The starting design was a 69-residue minibinder that rested two helices against an HTH ArsR-type domain-containing protein from Candidatus Pacearchaeota. All structures and outcomes described here were computed, not measured.

Target sequence: MEILKDLFDEKIVRIINLFMENPEKNYFLTDVANLAKVNITTTFRILNKLSEKGFLKTKIIGKVRFYQLDQNEKTKELMNLLKKDGDPLQKFIETIASHPRSKKIILESKEGNAAKLLVVGDFLPQEKINKLVQEIKDKYNFRINYVEISEAQYIKLREFKNYNLEQKIIWQRKSTGTVS

Starting binder sequence: SKEKEEKLRKLIRVLLELAFALYADEGDEEEQERVYRRALKVMLRIGKRMGFSPKETRKIARSVFLELQ

A model of the two together, with the target as the first chain:
Amino acid sequence: MEILKDLFDEKIVRIINLFMENPEKNYFLTDVANLAKVNITTTFRILNKLSEKGFLKTKIIGKVRFYQLDQNEKTKELMNLLKKDGDPLQKFIETIASHPRSKKIILESKEGNAAKLLVVGDFLPQEKINKLVQEIKDKYNFRINYVEISEAQYIKLREFKNYNLEQKIIWQRKSTGTVS
Amino acid sequence: SKEKEEKLRKLIRVLLELAFALYADEGDEEEQERVYRRALKVMLRIGKRMGFSPKETRKIARSVFLELQ
Repeated sequence: MEILKDLFDEKIVRIINLFMENPEKNYFLTDVANLAKVNITTTFRILNKLSEKGFLKTKIIGKVRFYQLDQNEKTKELMNLLKKDGDPLQKFIETIASHPRSKKIILESKEGNAAKLLVVGDFLPQEKINKLVQEIKDKYNFRINYVEISEAQYIKLREFKNYNLEQKIIWQRKSTGTVS
Repeated sequence: SKEKEEKLRKLIRVLLELAFALYADEGDEEEQERVYRRALKVMLRIGKRMGFSPKETRKIARSVFLELQ
């Protein structure tokens, strides 16, 4: 949700987050106001604007009006954006991608709160990357174990038939064009 | 590429539609322009996460903004 805080005020972010985290749930106006900790008048205005523009829908259940996330293509894209905003792997990818000598990141395995990665690059700054790994562990309780390999080593590993590394690439730098 | 660019375009579109719904009166192009400029920092961050330069992201964002006019 941090990405939305740069554009939207706190009250709006809290209401959006409530619906995005509970996409199937129906709410009374008062439920939204209480759970999001936003006064009822402000909540009513926000819910109506979101409903008018197709982010929420309303239903009548037992003569009472409810609000629910309108699950459509636009809200699905927004939900995907918000899921990635707090992703520890996404934080790792962003930092590695900012280094010009990095080329690829391969997700070898992921279990629970840990991941094993191959980082294809050319003598990346190991001390800075190790600090990032520790910061991610501290902030997200997520363990990253990585090995840096060269492009040449990646090509050799890819040639092994029992390694399917190309399907496990989670990020790569744009390459120069190749004639097909 | 092209798949990444189309994904970025879709994300920018949703973000701008949400921002206009909350902050811009319908038909007020000056208000929509101000909201677009407010959103630019967030759009640039999304583009960077997806491997786009600020220049590339601005070009896509402006294209989407004009489509929403």

The binder's first helix made most of the contacts. Its V14, L15, L18, A19, L22 and Y23 covered a hydrophobic patch around the target's F8, including L7, I12, I16, L50, F55 and L78, while its E17 paired with target K74. On the second helix, A39, V42 and I46 lay against the target's I3, D6, L7 and L81, and R45 and R49 formed salt bridges with target D6 and D85. Each variant was made by mutating the incumbent, the best binder up to that point, and was compared with it.

With L18→A + R45→L in place, predicted binding fell. Alanine at 18 still touched the target's F8 and F55 but no longer reached I16. Leucine at 45 stayed against target I3 but had no charge to pair with D6, and the binder's L15 and R38 both lost hold of target L7. Either mutation could have been responsible, and neither was kept.

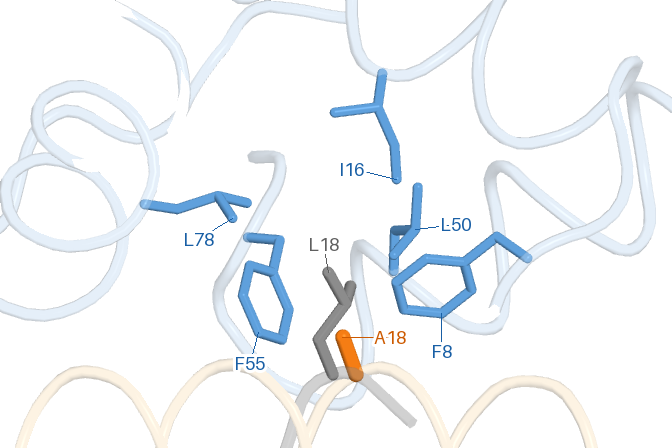
L18→A near target F8, I16, L50, F55 and L78, with the old side chain gray, the new one orange and target residues blue. Each close-up shows one of several predicted models, with close polar atoms joined by dashes; the text follows the consensus of the predictions, so the two can differ.

R49→H seemed to leave predicted affinity about intact. Histidine, shorter than arginine and mostly uncharged, gave up the salt bridge to target D85 and found no lasting partner. That bridge on the second helix apparently contributed little. With nothing gained, the starting design remained the incumbent.

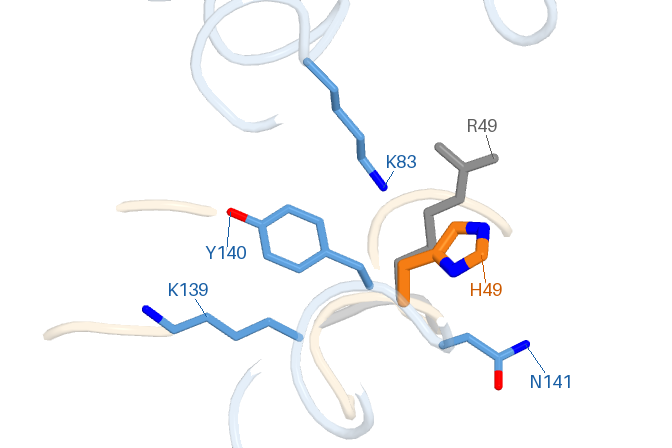
R49→H, with the old binder laid onto the new pose and target K83, K139, Y140 and N141 drawn.

Per the model, A39→E probably lowered affinity by a large margin. Glutamate lay against target L7 as alanine had, which put a charge beside a hydrophobic side chain. Nearby, the binder's R38 lost its hydrogen bond to the L7 backbone, and V42 and R45 came off target I3. The extra bulk and charge plausibly displaced this part of the second helix. The mutation was dropped.

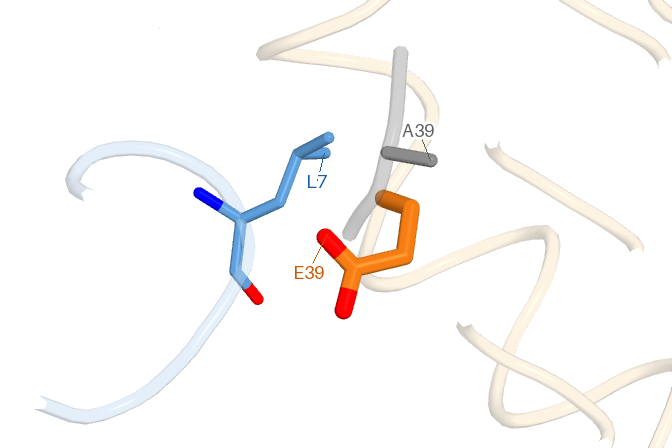
A39→E beside target L7.

The variant A19→E + V42→Y was predicted to bind far more loosely than the incumbent. The model could not place it reliably on the target, so there were no new contacts to read. A19 had sat against target F8, and V42 against I3 and D6. A charge beside the aromatic ring or a large ring in valine's space could each have spoiled the fit. Both were discarded.

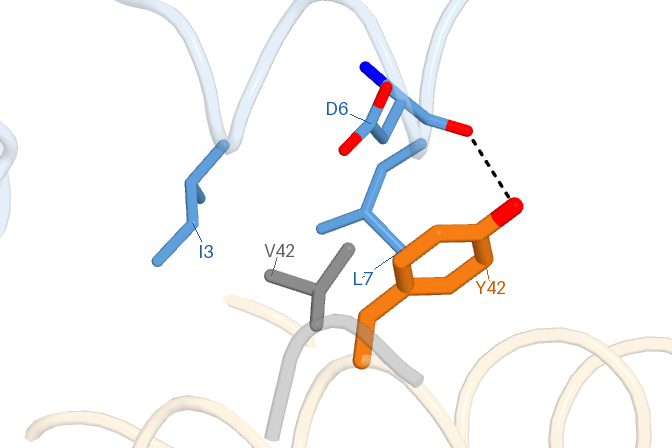
V42→Y with target I3, D6 and L7.

As a result of E17→P + Y23→F, expected affinity decreased sharply. Again no dependable pose emerged. Proline could not replace E17's salt bridge to target K74, and it tends to break a helix. Phenylalanine retained the ring with which Y23 had covered target F8 and I12, but lacked the hydroxyl for a hydrogen bond to the D9 backbone. The two effects could not be separated, and the incumbent stood.

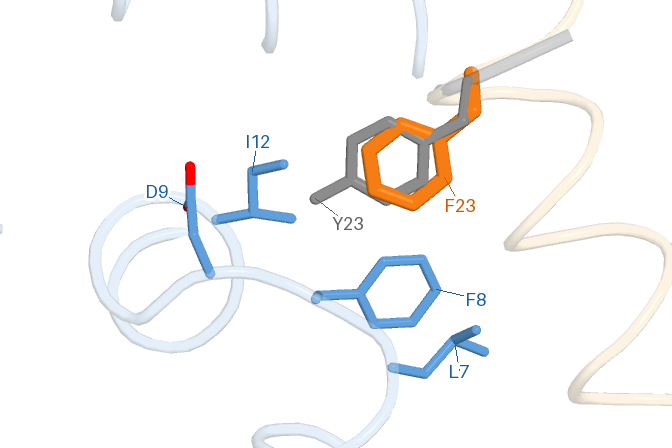
Y23→F with target L7, F8, D9 and I12.

With L22→M in place, modelled binding rose. Methionine, late in the first helix, preserved leucine's contacts with target F8, I12 and L50 and also reached target K49. Its longer, flexible side chain probably followed the edge of the hydrophobic patch more closely, where the hydrocarbon stem of a lysine can offer extra surface. This variant became the incumbent.

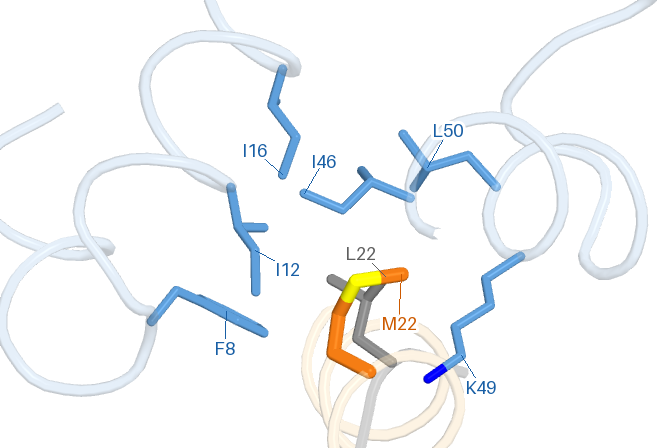
L22→M among target F8, I12, I16, I46, K49 and L50.

L18→I appeared to leave computed affinity roughly unchanged. Isoleucine held on to the target's F8 and F55 and traded I16 for L50. Along the same helix, the binder's V14 and L15 lost contacts while K7, L11 and A19 gained some. A hydrophobic residue of the same size evidently fitted, with the shifts about cancelling out. Leucine was retained.

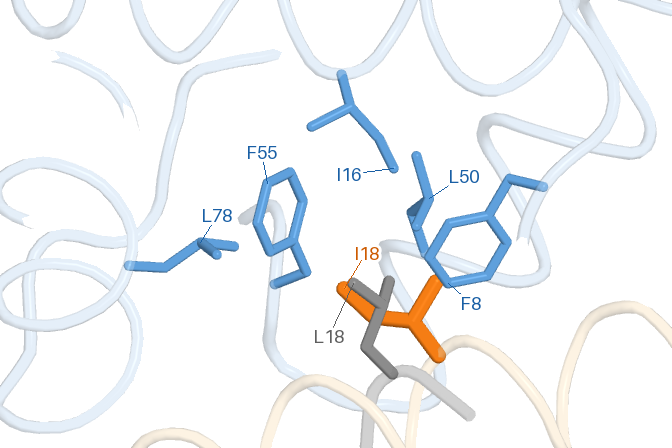
L18→I among target F8, I16, L50, F55 and L78.

According to the model, R45→G probably made little difference to affinity. Removing the side chain ended both the contact with target I3 and the salt bridge to D6. Meanwhile the binder's L18 reached target L78, and the M22 backbone formed a hydrogen bond to target K49, which may have compensated. R45 thus looked dispensable, pointing to L18→A as the likelier cause of the first variant's decline. The incumbent was unchanged.

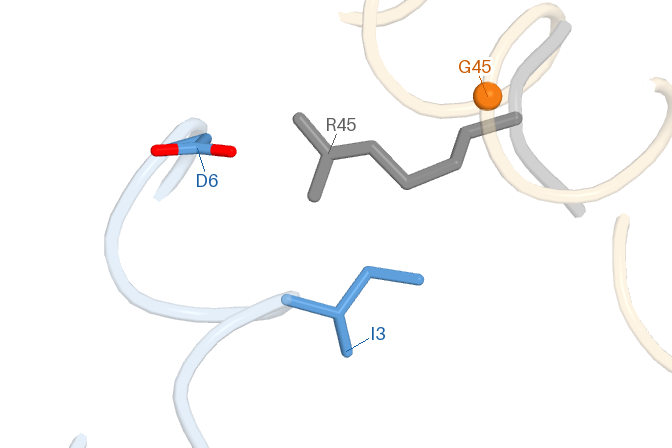
R45→G near target I3 and D6.

L18→F gave a binder predicted to be looser than the incumbent. The ring touched more of the target, adding I12, L50 and L78 to F8, I16 and F55. However, the binder's V14 came away from target F55, and E17 lost its salt bridge to K74. The larger residue may have wedged the first helix out of its preferred seat, so it was not adopted.

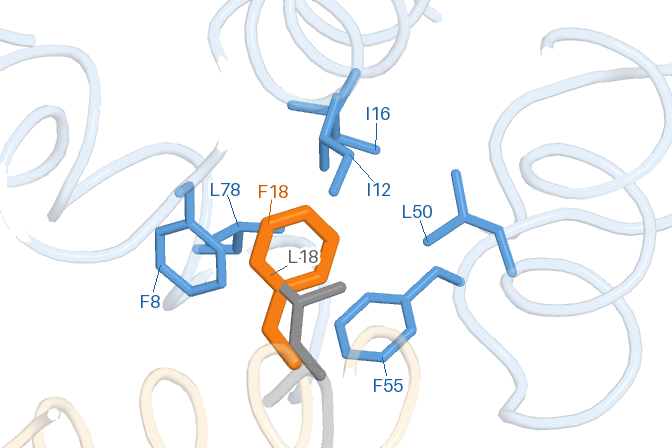
L18→F among target F8, I12, I16, L50, F55 and L78.

Following L18→F + V42→I, predicted affinity decreased. Phenylalanine made the same broad contacts as before, with the same losses at binder V14 and E17. Isoleucine at 42 added target L7 to valine's I3 and D6, but the binder's L15 lost its own contact with L7. The slightly larger residue on the second helix did not rescue F18, and the pair was dropped.

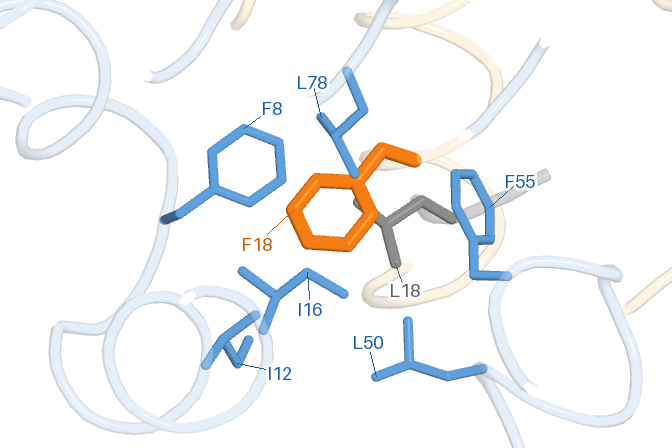
L18→F, from the variant that also carried V42→I, among target F8, I12, I16, L50, F55 and L78.

With L11→N + M22→Y in place, computed binding fell. L11 had rested on target E77, whereas the polar asparagine only grazed E77 and L81. Tyrosine at 22 kept target F8 and I12, reached I46 and hydrogen-bonded to D9, but gave up K49 and L50. The neighbouring binder residue Y23 lost target I12 and switched its hydrogen bond from the D9 backbone to that of L7. Crowding at 22 or thinner packing at 11 could explain the result. Neither mutation was carried forward.

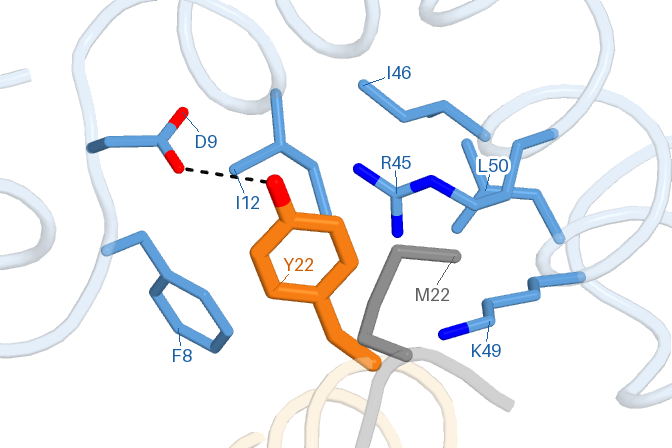
M22→Y among target F8, D9, I12, R45, I46, K49 and L50.

L15→F + M50→N seemed to enhance modelled affinity. Phenylalanine kept leucine's contacts with target L7 and F8 and extended to L4 and L81, apparently filling spare hydrophobic space. On the second helix, M50 had made no lasting contact, and asparagine only brushed target K84. Elsewhere, the binder's E26 gained a salt bridge to target K53, L11 met N80 and the M22 backbone bonded to K49, while A39 left L7. The contacts suggested F15 as the main contributor, though neither mutation was tested alone. Both passed into the new incumbent.

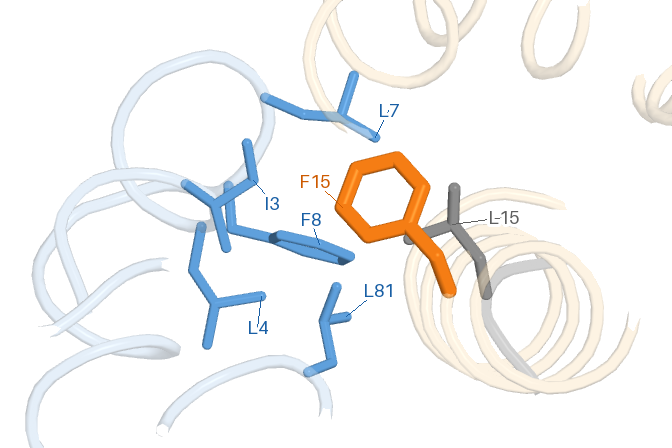
L15→F among target I3, L4, L7, F8 and L81.

In the model, E26→P probably did not alter affinity much. In the loop after the first helix, proline gave up the new salt bridge and made only glancing contact with target K53. Loops accommodate proline more readily than helices do, and a charge pair at the rim of an interface often adds little because water competes for it. E26 stayed.

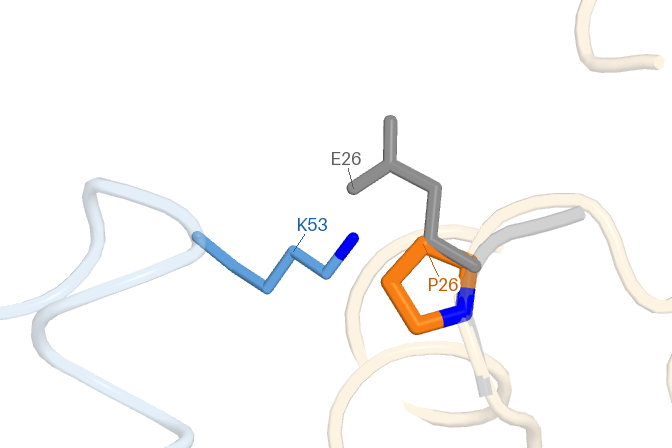
E26→P beside target K53.

The F15→Q variant was predicted to be far looser than the incumbent. Glutamine still reached the target's L7 and L81 but lost L4 and F8, leaving a polar amide in hydrophobic surroundings. New contacts from binder L18 to target L78 and from A39 to L7 did not make up for this. As a single mutation, it indicated that the design depended heavily on a nonpolar side chain at 15. F15 was kept.

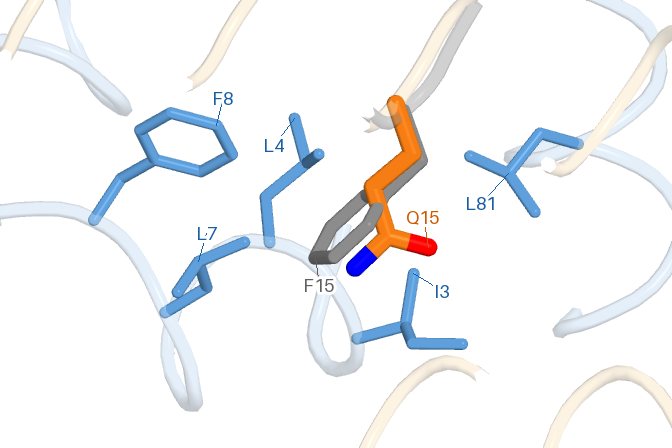
F15→Q among target I3, L4, L7, F8 and L81.

As a result of L18→M + R49→K, expected affinity decreased steeply. Methionine kept target F8, I16 and F55 and added L4 and L78, while lysine preserved the salt bridge to target D85. These contacts did not explain the drop. The earlier tolerance of histidine at 49 cast suspicion on M18, but that mutation was not isolated. The incumbent stood.

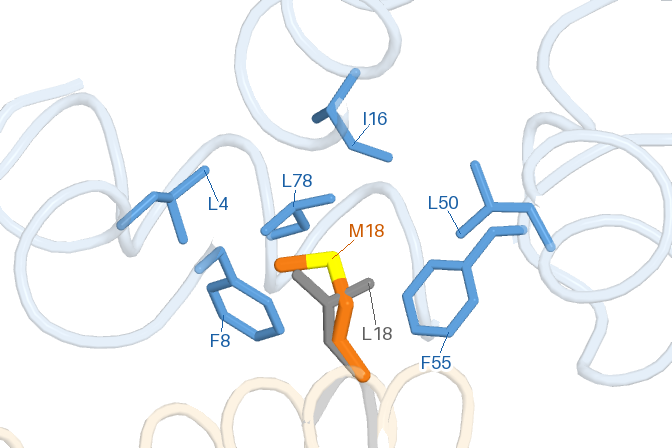
L18→M among target L4, F8, I16, L50, F55 and L78.

The best design overall carried L15→F + L22→M + M50→N, and was predicted to bind far better than the starting design, with a well-defined interface.

Final binder sequence: SKEKEEKLRKLIRVFLELAFAMYADEGDEEEQERVYRRALKVMLRIGKRNGFSPKETRKIARSVFLELQ

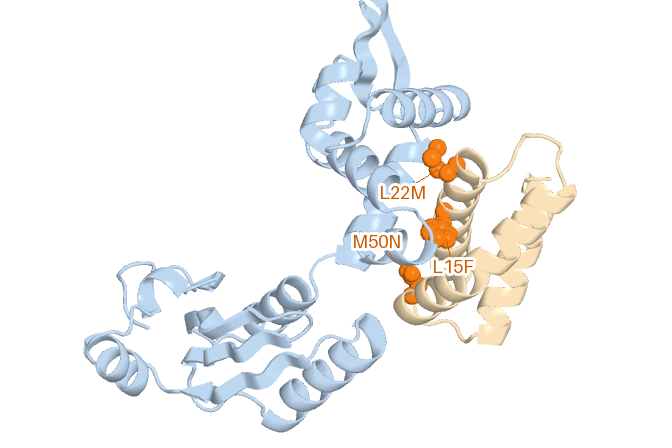
The final complex, with the target pale blue, the binder pale orange and the side chains that differ from the start shown as orange spheres.

Taken together, the predictions favored a first helix that fitted closely over the hydrophobic patch around target F8, with binder positions 15, 18 and 22 at its core. Position 15 suited a large nonpolar side chain, with phenylalanine spanning target L4, L7, F8 and L81. Position 18 suited leucine or isoleucine: phenylalanine fared worse despite touching more, as did the paired variants containing alanine or methionine. Position 22 did best with flexible methionine reaching target K49 and L50. The binder's V14, A19, Y23, V42 and I46 completed the packing, though their individual preferences were not established.

The salt bridges from binder E26, R45 and R49 could each be removed at little predicted cost. The clearest things to avoid were polar or charged side chains against the target's hydrophobic residues, as with Q15 and E39, and excess bulk at 18. On the weaker evidence of paired mutations, the predictions also argued against a charge at 19, proline within the first helix, loss of the Y23 hydroxyl, a polar residue at 11 and tyrosine at 22 or 42.